Exploring a minibinder interface, one candidate at a time

The target is Immunity protein 50 of a polymorphic toxin system, from Gammaproteobacteria.

Target sequence: MKAIFISTEGEYLQAKIEVNGQPYYVMDEFSSENSKNGEIVNLDIFSGLEDESEEWESIFNGNPDELKKLQHQSGWKYRAYGKIISIKPVIVDIGLFETEAPFQIQSNDIKVIGSYIAFTIQRLGASIV

Starting binder sequence: SEKIEVIIYAIKLILREIISKLNFILNILESGNVSSEDVELIESIVKKIIHHLKALYKLVKKLKKEVEEEENQ

Structure prediction before any mutation:
């Protein structure tokens, strides 16, 4: 996706980018040395997830307002809200991009498609396409 | 130093993600009935682990540089 580069603390450290007028703090996997403030860069944005921190019930009950968004918590950590759009693997539309769901809710059950869920992304990252 | 602490935090995050991915692969294989779809999923996860290992290597090099700089102050 296209993003505006704002700043970086260095490769694999914190970078600030802007997508559709919204700021995001990401782990810098796109080499900051050639990027300048205001430059348009083409990035893959992706989620880093860890096992087993949240229960099924908390995830499936955590999005009653049917939101598709990312809410910054701290550092690279975000609260994601989205809709399950496919299985094998379970993919969630969280607005900014489509990401794999947490490992504990990976399922072959077609009935989960269309469910609105919430979960924590421990690390939002970005790399060069 | 604060920069060293941030680099260590980043390394820990990458390590925990690798461990989670390895556990997921192992769970698929231990199911006893591995489909072609399961193998494709495993392949995609292995590619992501390889990417994470490259990131981890670069982070460790960054940590080494920062520790050396602190020792020379």
């Amino acid at each position: 996706m296209k993003a505006i580069f704002i700043s970086t603390e260095g490769e694999y450290l914190q970078a600030k980018i802007e997508v559709n007028g919204q700021p995001y703090y990401v782990m810098d996997e796109f080499s900051s040395e050639n990027s300048k403030n205001g430059e348009i860069v083409n990035l893959d944005i992706f989620s880093g997830l860890e096992d087993e921190s949240e229960e099924w019930e908390s995830i499936f009950n955590g999005n009653p307002d049917e939101l598709k968004k990312l809410q910054h918590q701290s550092g690279w950590k975000y609260r994601a809200y989205g809709k399950i759009i496919s299985i094998k693997p379970v993919i969630v539309d969280i607005g900014l991009f489509e990401t794999e769901a947490p490992f504990q809710i990976q399922s072959n059950d077609i009935k989960v498609i269309g469910s609105y869920i919430a979960f924590t992304i421990q690390r939002l990252g970005a790399s060069i396409v | 130093s604060e920069k060293i602490e941030v680099i260590i935090y980043a390394i820990k995050l990458i390590l925990r993600e690798i461990i989670s991915k390895l556990n997921f692969i192992l769970n698929i294989l231990e199911s006893g009935n591995v489909s072609s779809e399961d193998v494709e999923l495993i392949e995609s996860i292995v590619k992501k682990i390889i990417h994470h290992l490259k990131a981890l290597y670069k982070l460790v090099k960054k940590l080494k540089k920062e520790v050396e700089e602190e020792e020379n102050q």

All structures, and all judgments of whether binding rises, falls or holds, are computed rather than measured.

Problem: In the starting binder, is the predicted effect of p.Asn27Arg, p.His51Arg and p.Lys58Glu on affinity positive, negative or null?

Solution: Positive. In helix 1, Arg27 hydrogen-bonds to the backbone of target Phe103, where Asn made no lasting contact. In helix 2, Arg51 gives up histidine's hydrogen bond to target Glu29, while Glu58 stays against target Tyr12 but loses lysine's salt bridge to Glu11. No single change can be credited, and all three enter the baseline, the best design so far.

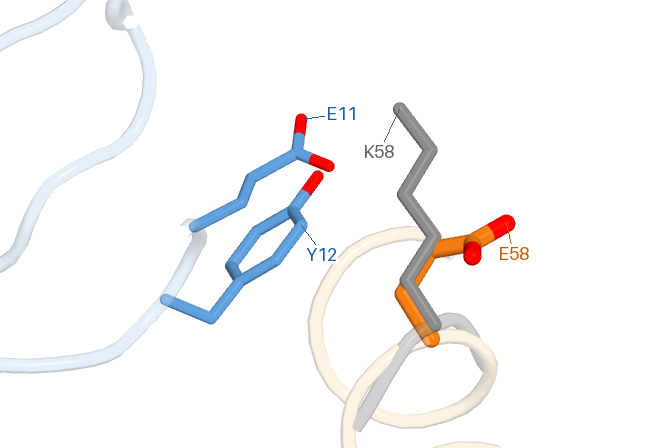
Binder p.Lys58Glu beside target Glu11 and Tyr12, with the old side chain gray, the new one orange and target residues blue. Only one of the repeated predictions is pictured each time, with dashes for its possible hydrogen bonds; the discussion ignores those that don't recur across predictions.

Problem: Are p.Ala10Ile, p.Lys48Asn and p.Lys62Leu predicted to disrupt association with the target?

Solution: Yes, severely. Ile10 adds target Met27 to alanine's contact with Trp76, but binder Tyr9 leaves that tryptophan. Asn48 cannot keep the salt bridge to target Glu100, and Leu62 drops the hydrogen bond to the target Glu11 backbone. These losses may outweigh the added nonpolar contact.

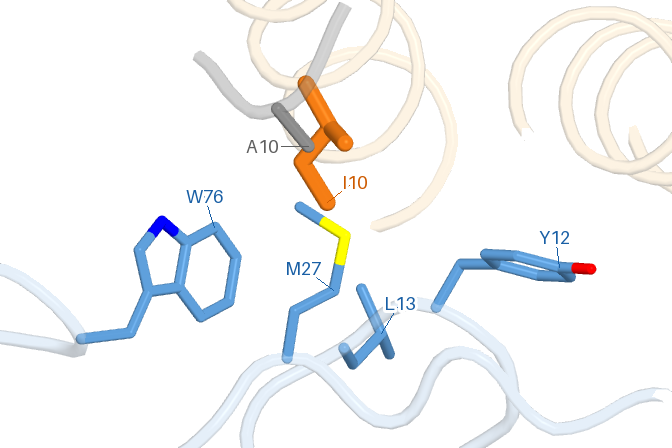
Binder p.Ala10Ile with target Tyr12, Leu13, Met27 and Trp76.

Problem: Is modelled binding diminished in the candidate carrying p.Glu37Lys and p.Arg51Lys?

Solution: No, it is about the same. Lys37, in helix 2, loses the salt bridge to target Lys88, while Lys51 hydrogen-bonds to target Ser127, which arginine only grazed. Either the effects cancel or neither matters much. The baseline stays.

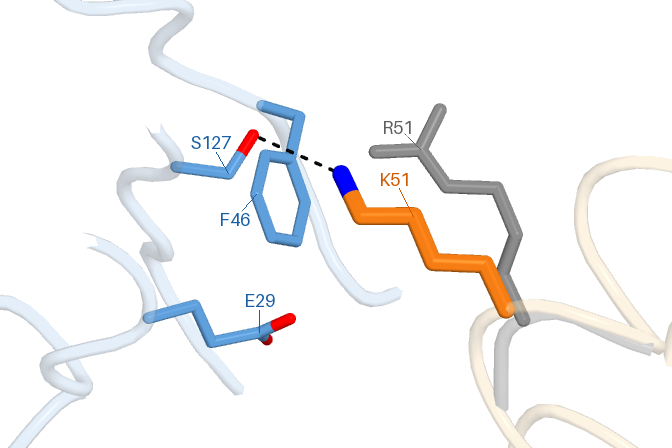
Binder p.Arg51Lys with target Glu29, Phe46 and Ser127.

Problem: Do p.Val6Ile, p.Tyr9Leu and p.Arg51Tyr strengthen predicted binding?

Solution: No, it stays about level. Ile6 remains marginal, and Leu9 takes over tyrosine's contact with target Trp76, suggesting that a ring is dispensable there. Tyr51 gains a hydrogen bond to target Glu29 as binder His52 loses one to target Arg123. The baseline is kept.

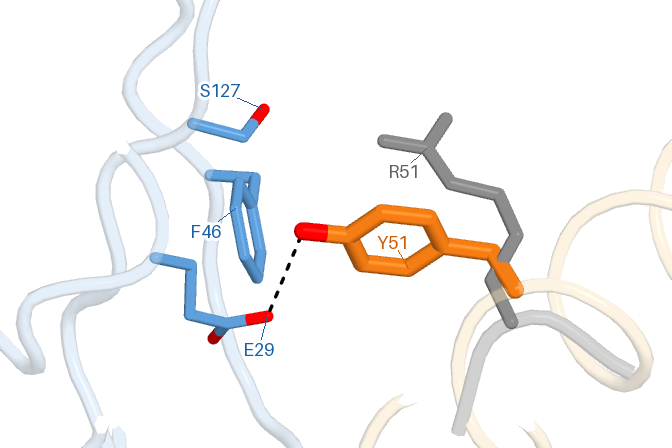
Binder p.Arg51Tyr with target Glu29, Phe46 and Ser127.

Problem: Is the computed effect of p.Ser1Asn and p.Ile45Ala on affinity positive, negative or null?

Solution: Negative. Neither position holds the target before or after, so direct contacts do not explain this. Binder Arg27 does move from the target Phe103 backbone to Glu52. Trimming Ile45 in helix 2 might disturb the binder's own packing.

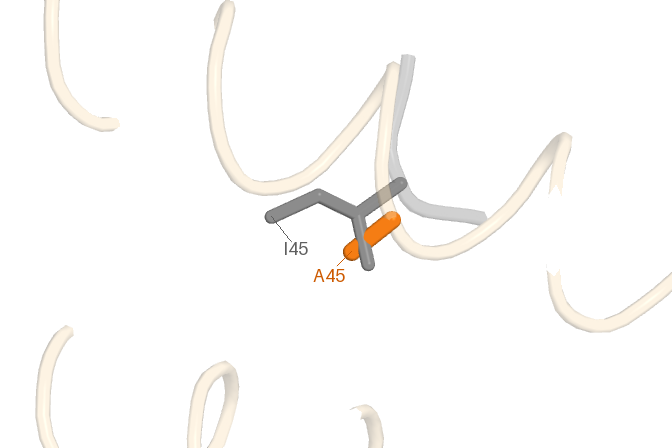
Binder p.Ile45Ala, with no target residue near enough to draw.

Problem: Do p.Ile7Leu, p.Lys21Arg and p.Glu37Ile disrupt the modelled association?

Solution: No, it is essentially unaffected. Leu7 settles against target Leu13, and Arg21 keeps lysine's contact with target Phe103 while pairing with Glu100. Ile37 forfeits the salt bridge to target Lys88, and binder Lys62 loses its backbone hydrogen bond. Gains and losses may balance, and the baseline stands.

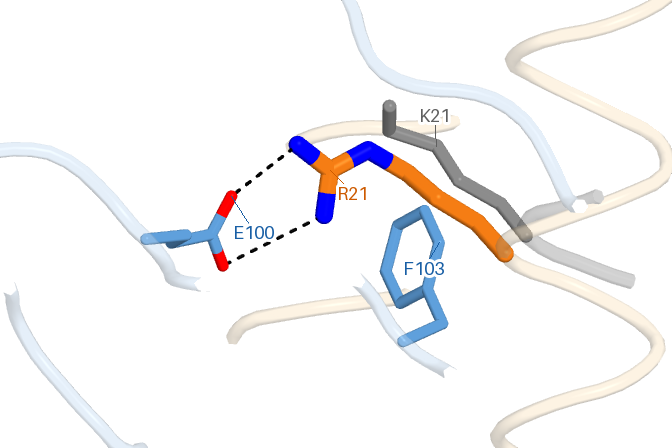
Binder p.Lys21Arg with target Glu100 and Phe103.

Problem: Is predicted binding diminished in the p.Glu17Arg and p.Leu59Pro candidate?

Solution: Yes, greatly, and the binder can no longer be placed reliably. Glu17, in helix 1, paired with target Arg123, which an arginine would probably repel. Leu59 lay against target Tyr12, and proline there could also distort helix 2. Either might be enough.

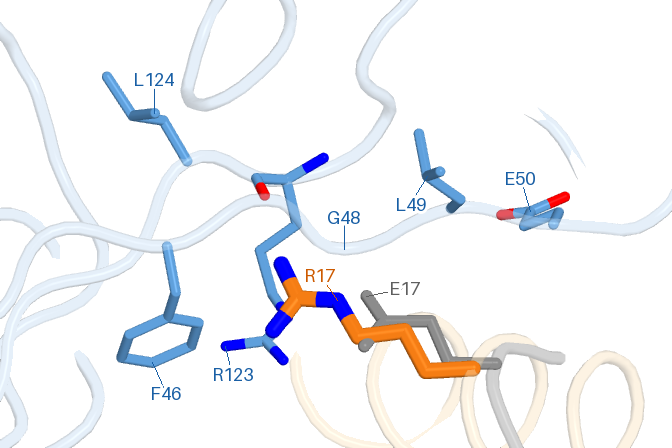
Binder p.Glu17Arg overlaid on the baseline pose, near target Gly48, Glu50 and Arg123.

Problem: Do p.Ser20Gly and p.Ala55Leu strengthen computed binding?

Solution: Yes, they strengthen it. Gly20, in helix 1, surrenders serine's packing and its hydrogen bond to the target Asp51 backbone. Leu55, in helix 2, extends alanine's contact with target Tyr12 to Glu29 and Phe30, plausibly filling a partly aromatic patch. Binder Arg27 now pairs with target Asp51, and binder Arg51 with target Glu29 while leaning on Phe30. Their separate contributions are unknown, and both changes join the baseline.

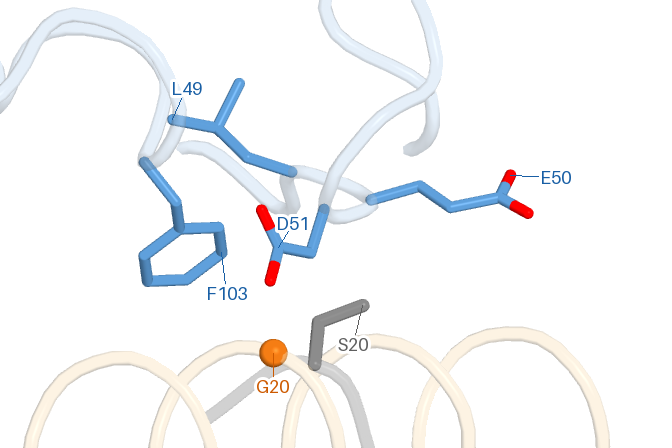
Binder p.Ser20Gly with target Leu49, Glu50, Asp51 and Phe103.

Problem: Is the predicted effect of p.Ile14Thr and p.Gly20Val on affinity positive, negative or null?

Solution: Negative. Thr14 replaces packing against target Arg123 with a hydrogen bond. Val20 presses against target Glu50, Glu52 and Phe103, but binder Arg27 and Arg51 lose their salt bridges. A branched side chain beside this acidic loop may nudge the binder out of position.

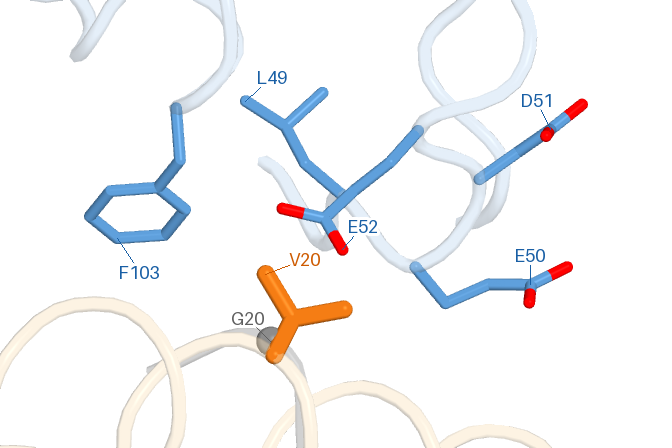
Binder p.Gly20Val with target Glu50, Asp51, Glu52 and Phe103.

Problem: Are p.Val6Ala and p.Leu41Lys expected to disrupt association?

Solution: Yes, severely. Position 6 is peripheral before and after, whereas Leu41, in helix 2, rested on target Pro89 and lysine does not. The binder shifts, parting its Leu13 from target Arg123 and its Phe24 from target Gln106. Leu41 may be a nonpolar anchor.

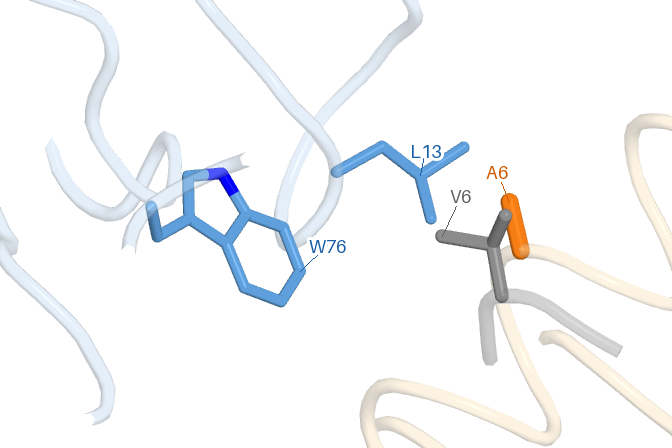
Binder p.Val6Ala with target Leu13 and Trp76.

Problem: Is modelled binding diminished with p.Arg16Gly, p.Lys48Val and p.Glu58Lys?

Solution: Yes, sharply. Gly16 abandons target Glu50 and may loosen helix 1. Val48 loses the salt bridge to target Glu100, and binder Lys21 picking it up evidently does not rescue the candidate. Lys58 still touches target Tyr12, so suspicion falls more on the other changes.

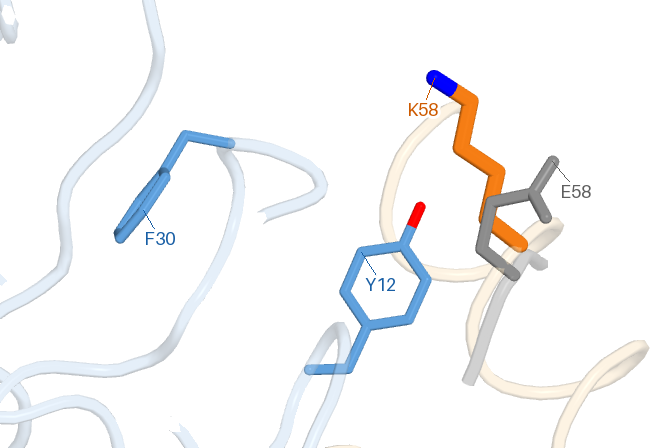
Binder p.Glu58Lys with target Tyr12 and Phe30.

Problem: Do p.Glu37Asp and p.Leu55Arg strengthen predicted binding?

Solution: No, it gets weaker. Asp37 preserves the salt bridge to target Lys88. Arg55 pairs with target Glu29, but leaves Phe30 and brings positive charge close to target Arg123. Binder Arg51 also loses target Phe30 and Phe46. Repulsion and poorer aromatic contact are plausible causes.

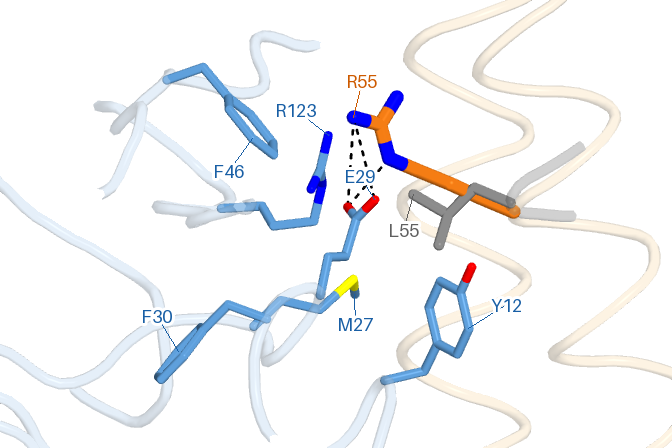
Binder p.Leu55Arg with target Tyr12, Glu29, Phe30, Phe46 and Arg123.

Problem: Is the computed effect of p.Leu13Ser, p.Glu17Thr and p.Lys62Trp on affinity positive, negative or null?

Solution: Strongly negative. Ser13 and Thr17 both hydrogen-bond to target Arg123, but leucine's packing against target Trp76 and glutamate's salt bridge are gone. Trp62 keeps target Leu13 while losing Glu11 and Tyr12. Small polar groups seem poor substitutes for nonpolar bulk and a matching charge.

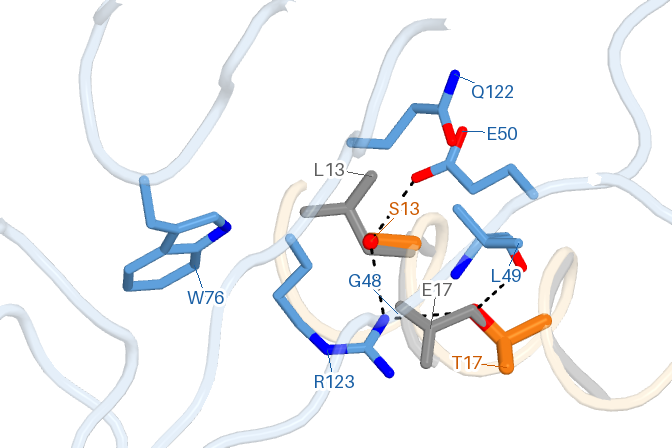
Binder p.Glu17Thr and p.Leu13Ser with target Leu49, Glu50, Trp76 and Arg123.

Problem: Do p.Lys21Phe, p.Asn23Tyr and p.Leu55Tyr disrupt the predicted association?

Solution: Yes, severely. Phe21 retains target Phe103, and Tyr23 finds no partner. Tyr55 hydrogen-bonds to target Glu29 but misses Phe30, while binder Arg51 loses both and binder Arg27 loses target Asp51. The ring may be too bulky for the space leucine occupies.

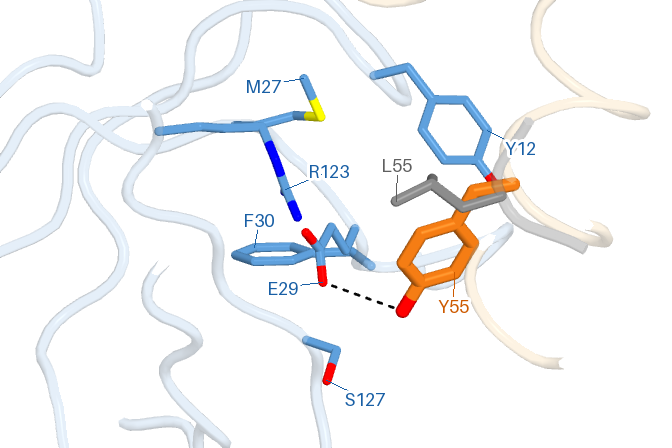
Binder p.Leu55Tyr with target Tyr12, Glu29, Phe30 and Arg123.

Problem: Is computed binding diminished in the candidate with p.Gly20Val, p.His52Tyr and p.Glu58Tyr?

Solution: Yes, greatly, despite new contacts. Val20 meets target Glu50 and Phe103, Tyr52 hydrogen-bonds to target Arg123, and Tyr58 spreads from target Tyr12 to Glu11 and Phe30. Binder Lys62 loses its backbone hydrogen bond. As in the earlier Val20 candidate, binder Arg27 parts from target Asp51, hinting at crowding.

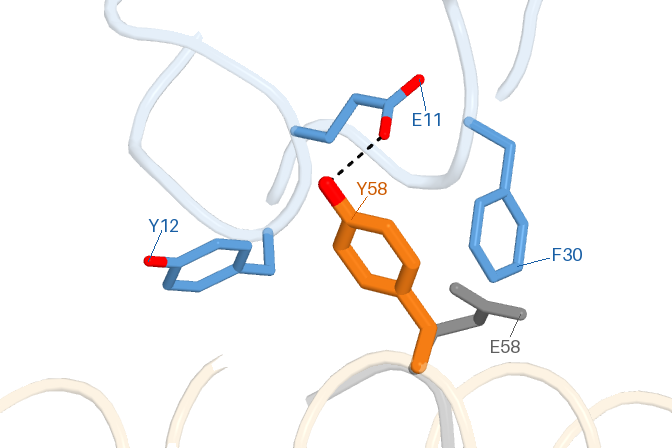
Binder p.Glu58Tyr with target Glu11, Tyr12 and Phe30.

Problem: Do p.Lys3Arg and p.Leu13Ala strengthen modelled binding?

Solution: No, it weakens. Position 3 stays at the fringe of the interface. Ala13 no longer reaches target Trp76 and only brushes Arg123, so the likelier cause is the space left where leucine's bulk sat.

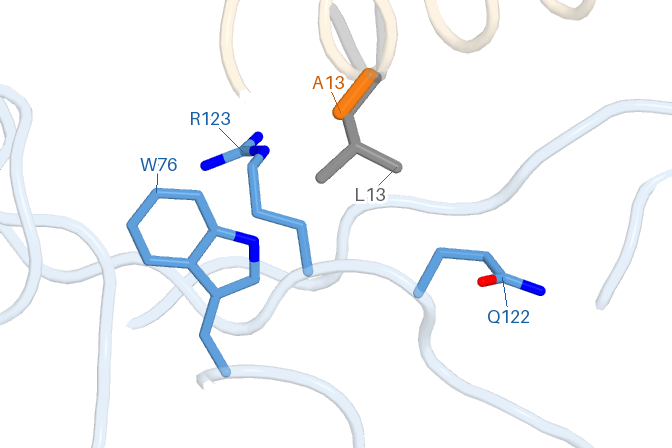
Binder p.Leu13Ala with target Trp76, Gln122 and Arg123.

Problem: Is the predicted effect of p.Lys3Glu, p.Lys48Phe and p.Leu55Pro on affinity positive, negative or null?

Solution: Strongly negative. Glu3 loses only a glancing contact, but Phe48 forfeits the salt bridge to target Glu100. Pro55 keeps only target Tyr12 and probably strains helix 2, where binder Arg51 lets go of target Glu29, Phe30 and Phe46.

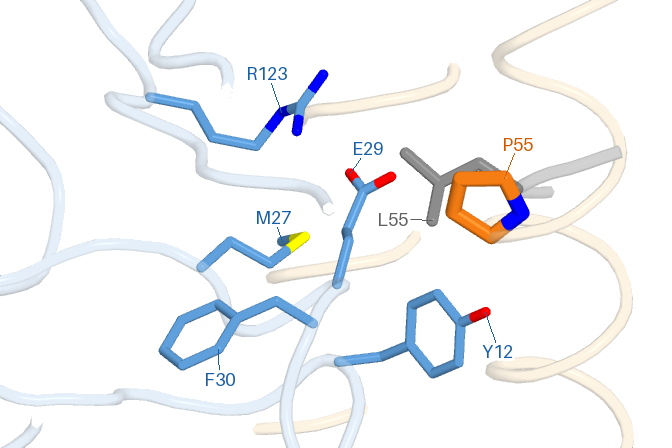
Binder p.Leu55Pro with target Tyr12, Glu29 and Phe30.

Problem: Are p.Leu41Thr and p.Lys54Trp expected to disrupt association?

Solution: Yes, severely. Thr41, shorter and more polar than leucine, loses target Pro89, again suggesting an anchor there. Trp54 merely skims target Tyr12, as lysine did Phe30, and binder Arg51 and Leu55 both come away from target Phe30.

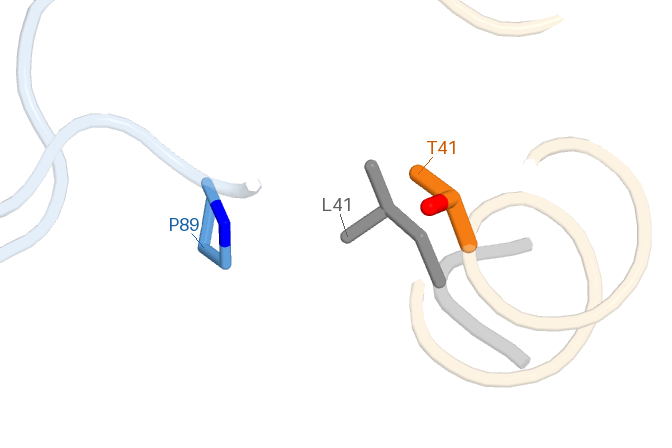
Binder p.Leu41Thr with target Pro89.

Problem: Is predicted binding diminished with p.Glu17Lys and p.Glu58Phe?

Solution: Yes, greatly, and no dependable bound arrangement emerges. Phe58 replaces a glutamate that lay against target Tyr12. Lys17 reverses the charge that paired with target Arg123, making repulsion a likely explanation, though this change is not tested alone.

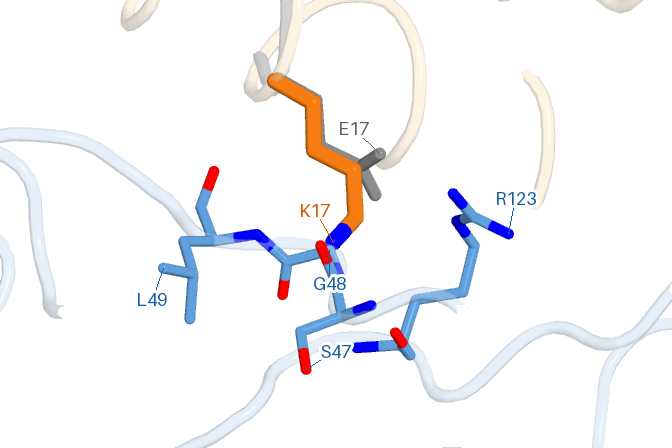
Binder p.Glu17Lys overlaid on the baseline pose, near target Ser47, Gly48, Leu49 and Arg123.

The best design overall carries p.Ser20Gly, p.Asn27Arg, p.His51Arg, p.Ala55Leu and p.Lys58Glu. It is predicted to bind far better than the start, with a confidently modelled interface.

Final binder sequence: SEKIEVIIYAIKLILREIIGKLNFILRILESGNVSSEDVELIESIVKKIIRHLKLLYELVKKLKKEVEEEENQ

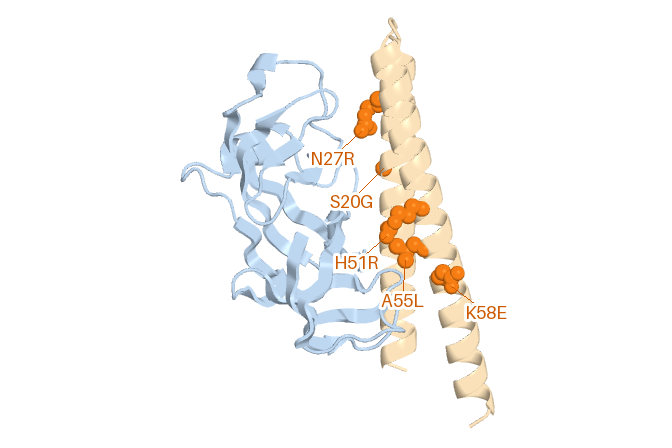
The final complex, with the target pale blue, the binder pale orange and side chains differing from the start as orange spheres.

Because the changes come in groups, preferences at single positions are inferences. In binder helix 1, the predictions favor nonpolar bulk at 13 against target Trp76 and Arg123, and glutamate at 17 to pair with Arg123. They favor glycine over valine at 20, beside the target's acidic loop, and arginine at 27 reaching target Asp51 and the Phe103 backbone.

In helix 2, they favor leucine at 41 on target Pro89, lysine at 48 opposite target Glu100, and leucine at 55 against target Tyr12 and Phe30. Binder Arg51 complements target Glu29, although lysine and tyrosine are tolerated there before Leu55 arrives. Binder Glu58, Leu59 and Lys62 complete the patch around target Tyr12, while position 37 appears forgiving.

The predictions argue against positive charge near target Arg123, proline within helix 2, aromatic rings at binder positions 55 and 58, and giving up the leucine contacts for new hydrogen bonds.